# Fitting a minibinder to a cyanobacterial DNA methyltransferase

How does a small helical protein grip a surface that mixes long, positively charged side chains with glycines, alanines and serines that offer little to hold? That is the problem posed by this site on methylated-DNA--protein-cysteine methyltransferase, a DNA repair protein from Cyanophyceae. All structures and binding effects described here are computed, and none is measured.

Target sequence: MHLTYTVATSTLGYLLIARTEKGICAVKLGDNQEELVALLKQGFPQAKIQAGESPSPEWVQTILNFIGGIEPHLDLPLDIRGTAFQMQVWQALQKIPYGETRTYAEIAQEIGKPKAVRAVGSACGANPVALVVPCHRVLRSDGKLGGYEWGLTRKKKLLEIEKNNANQC

Starting binder: MTLAEARAVYEIFQEAGEGFSPEAREEFREAYESPDPVEGIRRLLRERAEEAEDPDLDEEYRARIRFYLRRLRRRQ

Predicted starting complex, target first:
Amino acid sequence: MHLTYTVATSTLGYLLIARTEKGICAVKLGDNQEELVALLKQGFPQAKIQAGESPSPEWVQTILNFIGGIEPHLDLPLDIRGTAFQMQVWQALQKIPYGETRTYAEIAQEIGKPKAVRAVGSACGANPVALVVPCHRVLRSDGKLGGYEWGLTRKKKLLEIEKNNANQC
Amino acid sequence: MTLAEARAVYEIFQEAGEGFSPEAREEFREAYESPDPVEGIRRLLRERAEEAEDPDLDEEYRARIRFYLRRLRRRQ
């Protein structure tokens, strides 16, 4: 397997985007480029990983515009893999409209496994493609944020951006 | 369980590179920071042990729980 990645700066810190020939396989956020690259390598230990201007510059700019509140749609090709359960959860996440949220319990119910609320949370944390698979849009039933692999501060900021811009769309 | 043991559990669940979900880390943080950290942590461990044996739950999730429960026992 060959994948390429690039790192860009954003208002949420560093943005790492990686792709295979089929599509985006990783999107990560953080404050340290080397840590993000190390996380990428951990997730793809058998892959030939190259830095470069691939993935496509327009995909990078689309994601940056999303973070900036300009672009509400991330209709980008994905190449993600997981357990059958993880794939069900991630597919349900992709149906959550911009500016809306769901609870972990609602996602569990949607996939036909209403008792699997914590397992849904675990699948959200395992999401390899931040933003495009919008795990930031899932909250606890009590309204608290729950978790976010890239930090609750980033989750809160993304939700605020989406709420503000959904009212204008 | 002692407070020191509850802290050790909390610290294991806060390790980001171990593949534990950020949702789990927040849940254990809230339990450890509660008015009764020992009972809070004990309750979460009991619930996770029950989930590890529930065949209706995701197999990767269950295996992860069992891995960390074994790690906790070996440190005690």
């Amino acid at each position: 397997m060959h994948l390429t990645y690039t790192v860009a700066t954003s208002t949420l810190g560093y943005l790492l985007i990686a792709r295979t020939e089929k599509g985006i396989c990783a999107v990560k956020l953080g404050d340290n480029q080397e840590e993000l690259v190390a996380l990428l390598k951990q997730g793809f230990p058998q892959a030939k990983i190259q830095a470069g201007e691939s993935p496509s510059p327009e995909w990078v700019q689309t994601i940056l515009n999303f973070i900036g509140g300009i672009e509400p749609h991330l209709d980008l090709p994905l190449d993600i893999r997981g357990t059958a359960f993880q794939m069900q959860v991630w597919q349900a996440l992709q149906k959550i409209p911009y500016g809306e949220t769901r609870t972990y319990a609602e996602i569990a119910q949607e996939i036909g496994k209403p008792k699997a609320v914590r397992a849904v949370g675990s699948a959200c944390g395992a999401n390899p493609v931040a933003l495009v698979v919008p795990c930031h849009r899932v909250l606890r039933s009590d309204g608290k944020l729950g978790g976010y692999e890239w930090g609750l501060t980033r989750k809160k900021k993304l939700l605020e951006i989406e709420k503000n811009n959904a009212n204008q769309c | 369980m002692t407070l020191a043991e509850a802290r050790a559990v909390y610290e294991i669940f806060q390790e980001a590179g171990e593949g534990f979900s950020p949702e789990a880390r927040e849940e254990f943080r809230e339990a450890y920071e509660s008015p009764d950290p020992v009972e809070g942590i004990r309750r979460l461990l009991r619930e996770r042990a029950e989930e590890a044996e529930d065949p209706d739950l995701d197999e990767e999730y269950r295996a992860r729980i069992r891995f960390y429960l074994r790690r906790l026992r070996r440190r005690q």

The binder has 76 residues, so every higher residue number belongs to the target. Initially, its second helix lies against target Y104 and the loop around G147, its third faces R118, and the following loop and fourth helix reach F85, Q86 and A116. Each variant is built from, and compared with, the best design so far, called the current lead.

## 1. E47R

Is E47R predicted to strengthen or weaken binding? To weaken it greatly. E47, in the binder's third helix, packs against target R118 and forms a salt bridge with it. With arginine there, the model cannot place the binder reliably, probably because attraction has become repulsion.

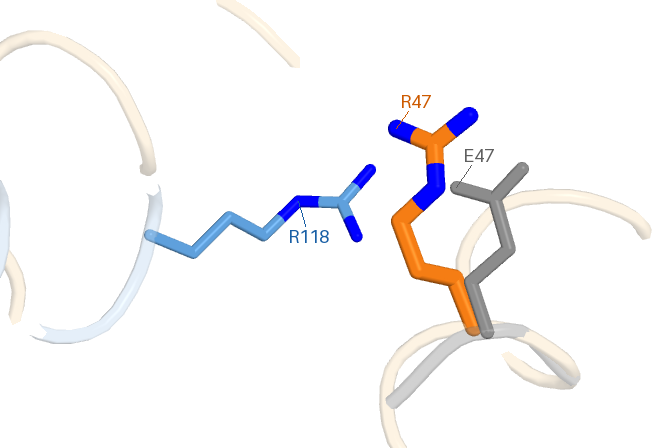
E47R is laid onto the earlier pose beside target R118, with the old side chain gray, the new one orange and the target blue. In every panel, a dashed line is a polar contact in that particular model; some don't hold up in repeat predictions, and the text doesn't count them.

## 2. E30K + L44F + E60D + Y61R

Is E30K + L44F + E60D + Y61R good or bad for predicted binding? Very bad. In the current lead, E30 pairs with target R140, L44 grazes R118, E60 hydrogen-bonds to Q86, and Y61 rests on R118, A119 and S122. The variant has no dependable binding position. New positive charges near target arginines are plausible causes, but no swap is tested separately.

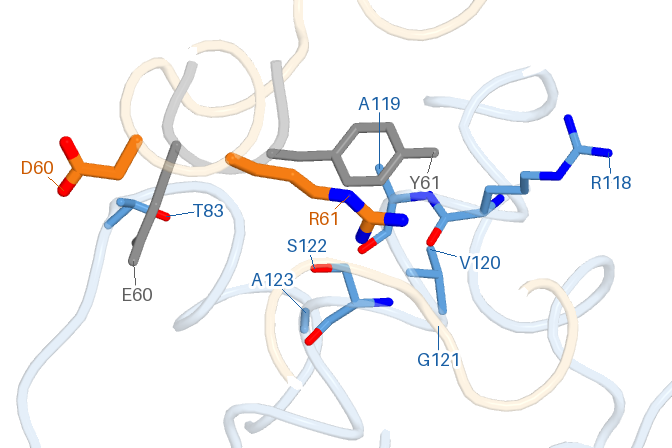
Y61R and E60D are laid onto the earlier pose near target T83 and R118 through A123.

## 3. E30L

True or false: E30L changes predicted binding very little. False; it deteriorates. Leucine cannot replace this second-helix glutamate's salt bridge to target R140 and finds no lasting contact of its own. Binder E26 also loses its packing on target L152. The charge pair may help seat this helix.

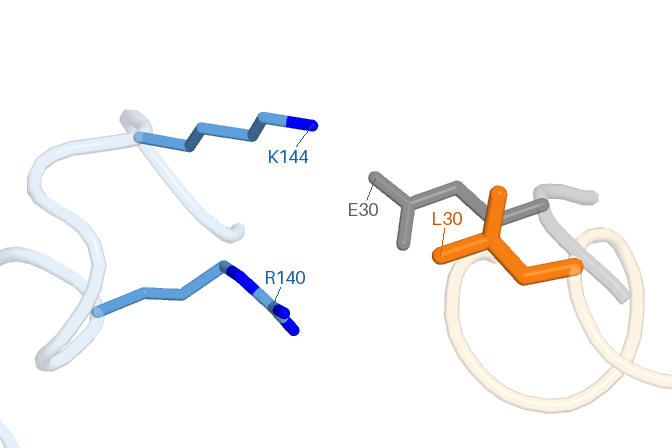
E30L is shown with target R140 and K144.

## 4. R48F

Does the design bind worse after R48F? No, it is predicted to bind better. R48, in the third helix, packs against target R118 but brings like charges together. Phenylalanine keeps the packing without the repulsion, which probably explains the gain; aromatic rings also make good neighbors for arginine. R48F enters the current lead.

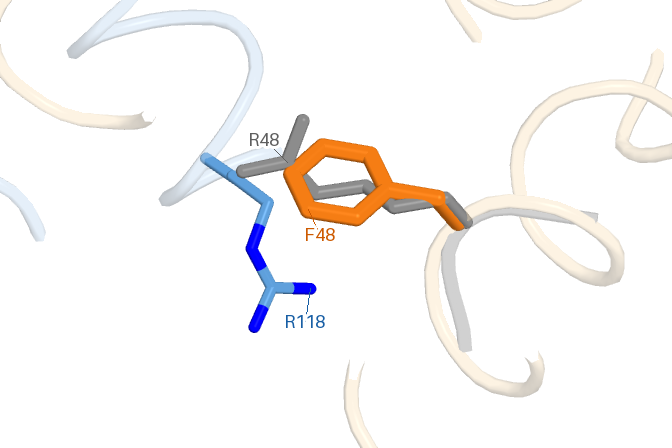
R48F is shown beside target R118.

## 5. R25I + Y61R

Is R25I + Y61R expected to strengthen or weaken binding? To weaken it sharply. R25, in the second helix, only brushes target E149, whereas Y61, in the fourth, covers R118, A119 and S122. No reliable complex emerges. Y61R is the likelier cause, since it trades a ring for a positive charge beside R118, but it is not tested alone.

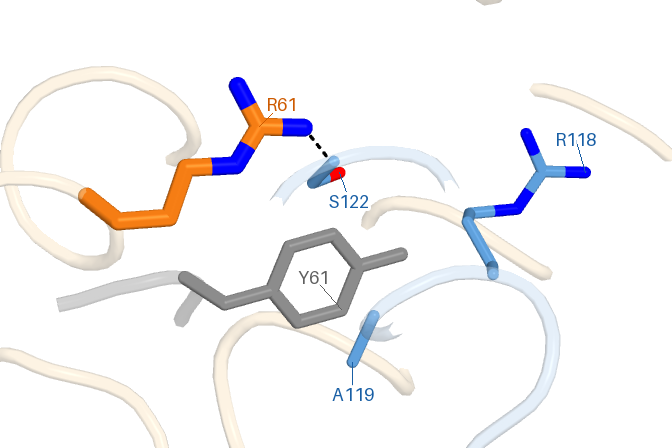
Y61R is shown with target R118, A119 and S122.

## 6. E23D + E26Y + L57G + Y61I

Good or bad for binding: E23D + E26Y + L57G + Y61I? Very bad, by prediction. E23 hydrogen-bonds to target Y104 and packs on it, G121 and G147. E26 lies against G146 and L152, L57 against A116, and Y61 against R118, A119 and S122. With all these side chains reshaped, the binder's placement becomes uncertain, and their individual effects cannot be separated.

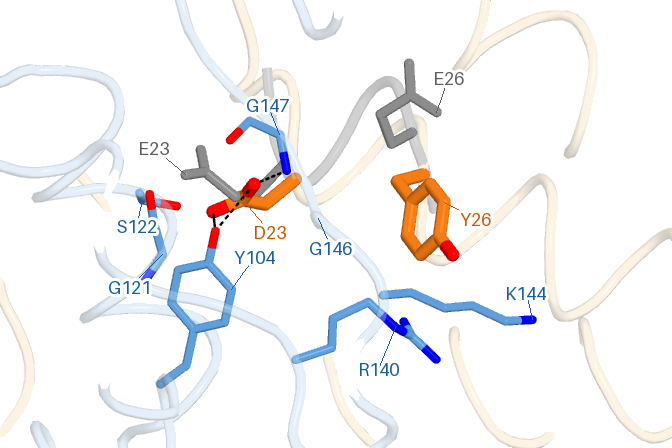
E23D and E26Y are shown with target Y104, G121, S122, R140, K144, G146 and G147.

## 7. E60D

True or false: E60D makes little difference to predicted binding. True. The shorter acid in the fourth helix loses its hydrogen bond to target Q86 but still packs against T83. That bond appears dispensable, and the current lead keeps E60.

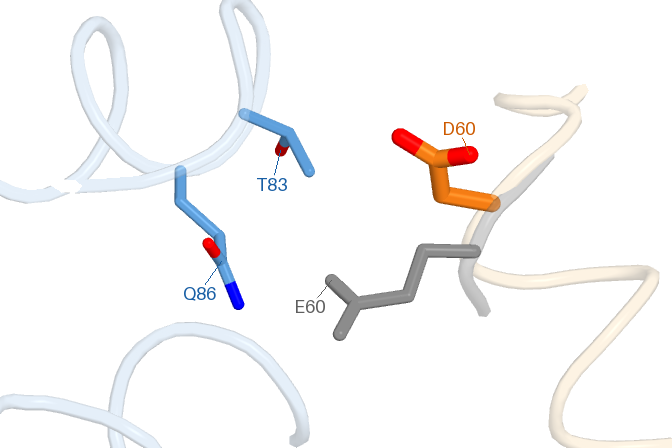
E60D is shown with target T83 and Q86.

## 8. P22F + L57M

Does P22F + L57M make a worse binder? Yes, according to the prediction. P22, in the second helix, nestles against target G125, G147, Y148 and E149; phenylalanine keeps only G147. M57 preserves the contact with A116. The binder shifts: D58 gains packing on target T83, but E23 loses it on G121 and G147, and E51 on R118. The larger ring probably fits proline's space poorly, although methionine may contribute.

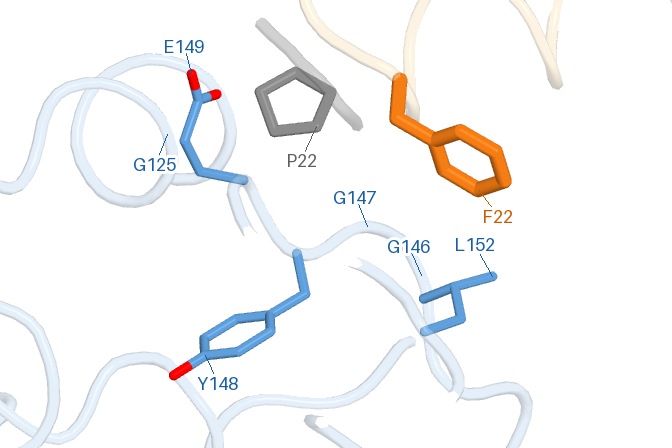
P22F is shown with target G125, G146 through E149, and L152.

## 9. E30G + L57V

Should E30G + L57V strengthen or weaken binding? It is predicted to weaken it greatly. Glycine gives up the salt bridge to target R140, while valine, in the binder's loop, still touches A116. The lost bridge echoes E30L. Glycine's tendency to loosen helices, or valine's smaller size, might explain the steeper decline.

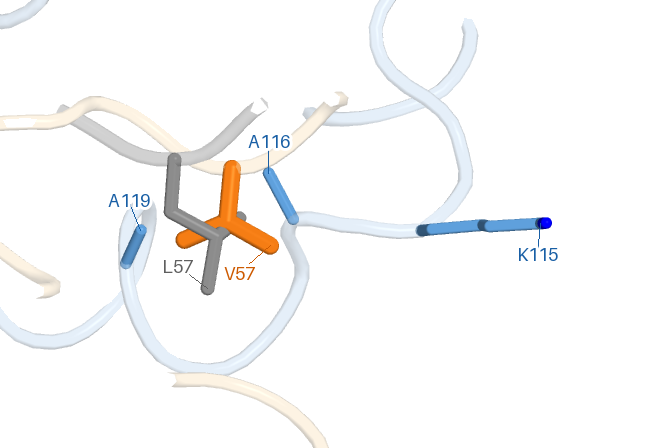
L57V is shown with target K115, A116 and A119.

## 10. V38A

Is V38A good or bad for predicted binding? Neither. This third-helix position has no persistent contact with the target as valine or alanine, so trimming it plausibly costs the interface little. The current lead retains V38.

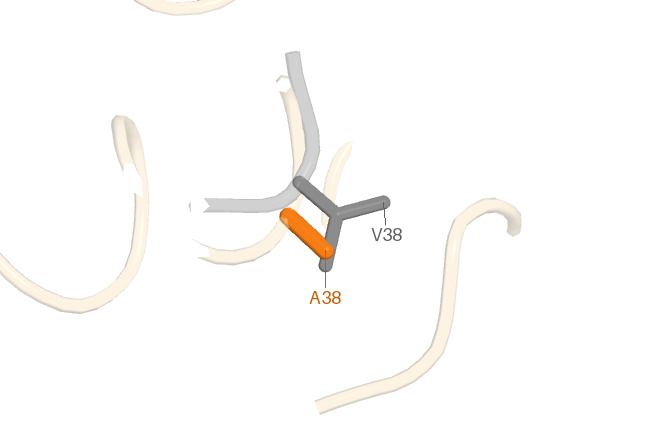
V38A is shown with no target residue close enough to draw.

## 11. P22R + E30A + D58R + E60R

True or false: P22R + E30A + D58R + E60R hardly changes predicted binding. False; it deteriorates severely. The swaps replace P22 at the target's G147 loop, E30 at R140, D58 at T83 and F85, and E60 at T83 and Q86. The model finds no convincing arrangement. Lost contacts and extra positive charge facing a basic surface could both be responsible.

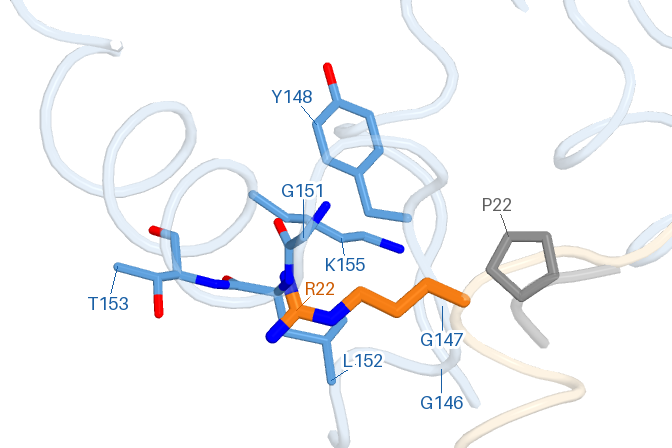
P22R is laid onto the earlier pose near target G146 through Y148, G151 through T153, and K155.

## 12. D58P + E60D

Is binding worse after D58P + E60D? No, it is predicted to improve. Loop residue D58 hydrogen-bonds to target T83 and packs on F85; proline packs on both F85 and A119, while D60 takes over hydrogen bonding to T83 and gives up Q86. Binder D54 and D56 gain salt bridges to target K115, though S21 loses its packing on S122.

Because E60D alone changes little, proline probably drives the gain, offering a nonpolar surface and perhaps steadying the loop. Both swaps are carried forward.

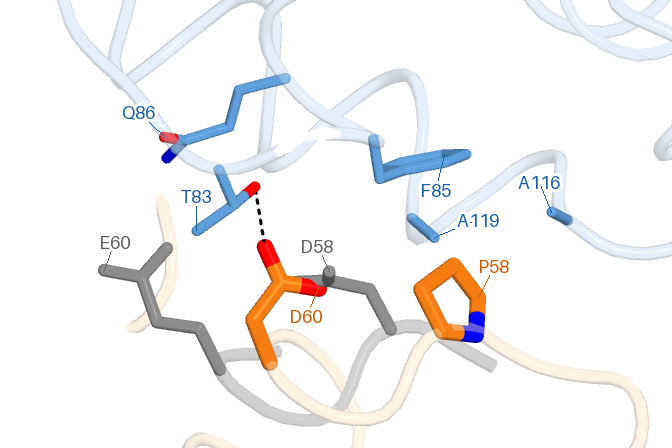
D58P and E60D are shown with target T83, F85, Q86, A116 and A119.

## 13. E51D

Is E51D predicted to strengthen or weaken binding? Neither; it stays about the same. The shorter third-helix side chain stops packing on target R118 but keeps the salt bridge. That packing seems to add little, and the current lead is unchanged.

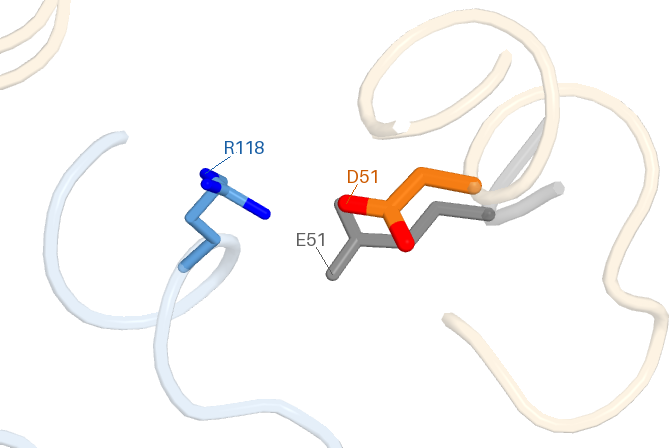
E51D is shown beside target R118.

## 14. D60E

Good or bad for binding: D60E? Neither, in the prediction. Glutamate keeps the packing on target T83 but loses the hydrogen bond, and binder S21 regains contact with S122. Either acid serves here, which supports crediting P58 for the earlier gain. D60 stays.

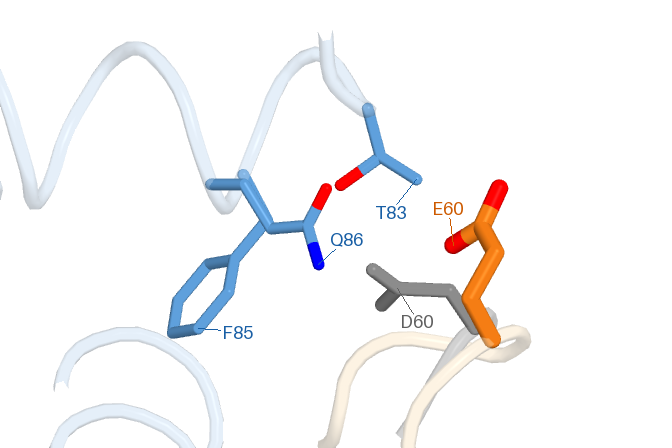
D60E is shown with target T83, F85 and Q86.

## 15. A16P + S21F + E51D + R64Q

True or false: A16P + S21F + E51D + R64Q leaves predicted binding much as it was. False; it improves. Loop residue S21 only skims target S122, but phenylalanine packs on G121 and S122. Q64, in the fourth helix, turns a glancing contact with S122 into a hydrogen bond, and P58 adds packing on A116. Position 16 makes no stable contact before or after, D51 now only grazes R118, and R25 loses a salt bridge to target E149.

F21 and Q64 are plausible contributors, though neither is isolated. All four swaps join the current lead.

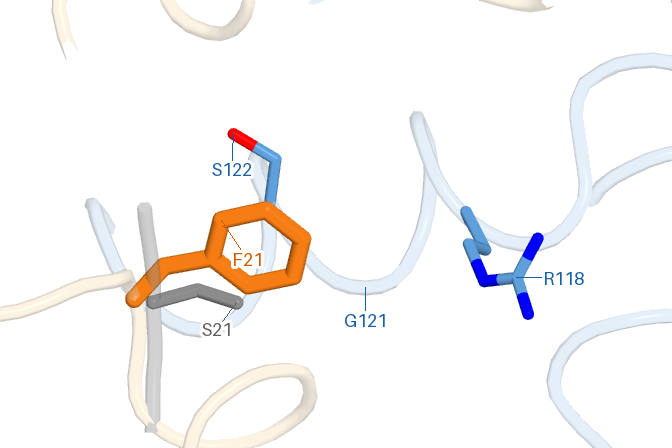
S21F is shown with target R118, G121 and S122.

## 16. F21S + P22R + E47R + I65S

Does F21S + P22R + E47R + I65S leave a worse binder? Yes, far worse by prediction. It removes the ring over target G121 and S122, replaces the proline against the G147 loop, and reverses a charge facing R118; I65 has no regular target contact. The complex cannot be modelled with confidence. E47R is very damaging alone and could be explanation enough.

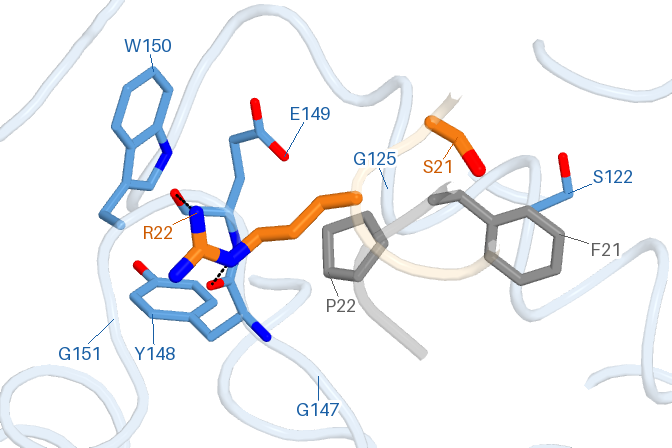
P22R and F21S are laid onto the earlier pose near target S122, G125 and G147 through G151.

## 17. A8R + E18A + F21S + D60N

Is A8R + E18A + F21S + D60N predicted to strengthen or weaken binding? To weaken it. Positions 8 and 18 have no sustained target contact in either form. S21 loses the packing on target G121 and S122, and N60 touches T83 without hydrogen bonding. L57 also loses contact with K115, and P58 with A116. Since D60E sheds the same hydrogen bond at little cost, the missing ring is a likelier cause, though the charge changes may matter.

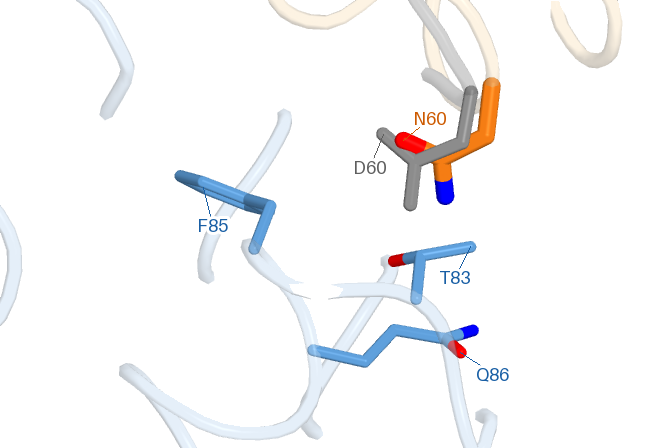
D60N is shown with target T83, F85 and Q86.

## 18. E27D + L57Y

Is E27D + L57Y good or bad for predicted binding? Very bad. The shortened second-helix acid switches its salt bridge from target R118 to R140. Tyrosine keeps leucine's packing on K115 and A116 and adds a hydrogen bond to the K115 backbone, while P58 loses contact with A116. Losing a partner for R118 may matter, but the contacts do not fully explain so large a drop.

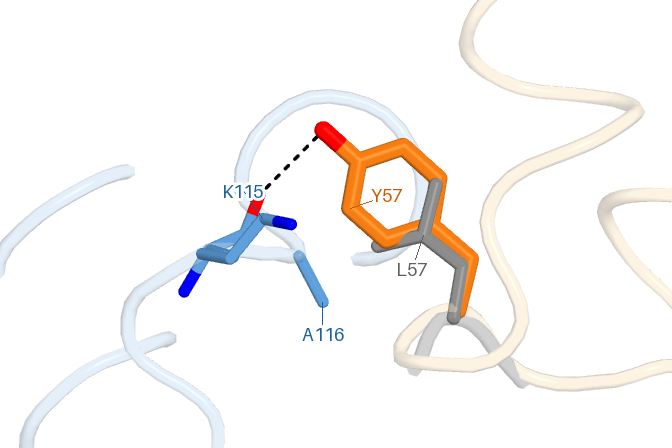
L57Y is shown with target K115 and A116.

## What does this target want from a binder?

The best design is variant 15, carrying A16P + S21F + R48F + E51D + D58P + E60D + R64Q. It is predicted to bind far better than the starting binder, with a confidently modelled interface.

Final binder: MTLAEARAVYEIFQEPGEGFFPEAREEFREAYESPDPVEGIRRLLREFAEDAEDPDLPEDYRAQIRFYLRRLRRRQ

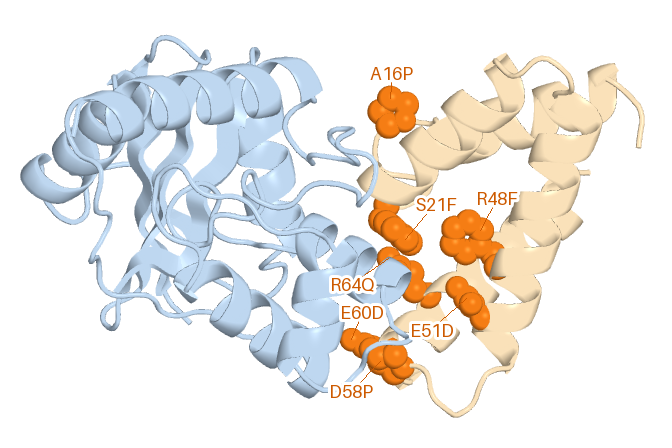
The whole final complex is shown with the target pale blue, the binder pale orange and side chains that differ from the start as orange spheres.

The predictions favor acids and aromatic rings around the target's positive charges. Binder E27 and E47 pair with target R118 while F48 and Y61 pack against it. E30 pairs with R140 and K144, and D54 and D56 with K115. Single swaps give the clearest support for acids at 30 and 47 and phenylalanine over arginine at 48.

Elsewhere, they favor close packing: compact P22 against the target's G147 loop, F21 over G121 and S122, L57 on K115 and A116, and P58 on F85, A116 and A119. E23 hydrogen-bonds to target Y104, Q64 to S122, and E26 rests on G146 and L152. The evidence for these is less direct, coming mostly from combined swaps. Positions 51 and 60 accept either acid.

Above all, the predictions argue against positive charge near R118 and against losing the acid facing R140. Bulky replacements for P22 also look unfavorable, and an added hydrogen bond does not by itself mean better predicted binding.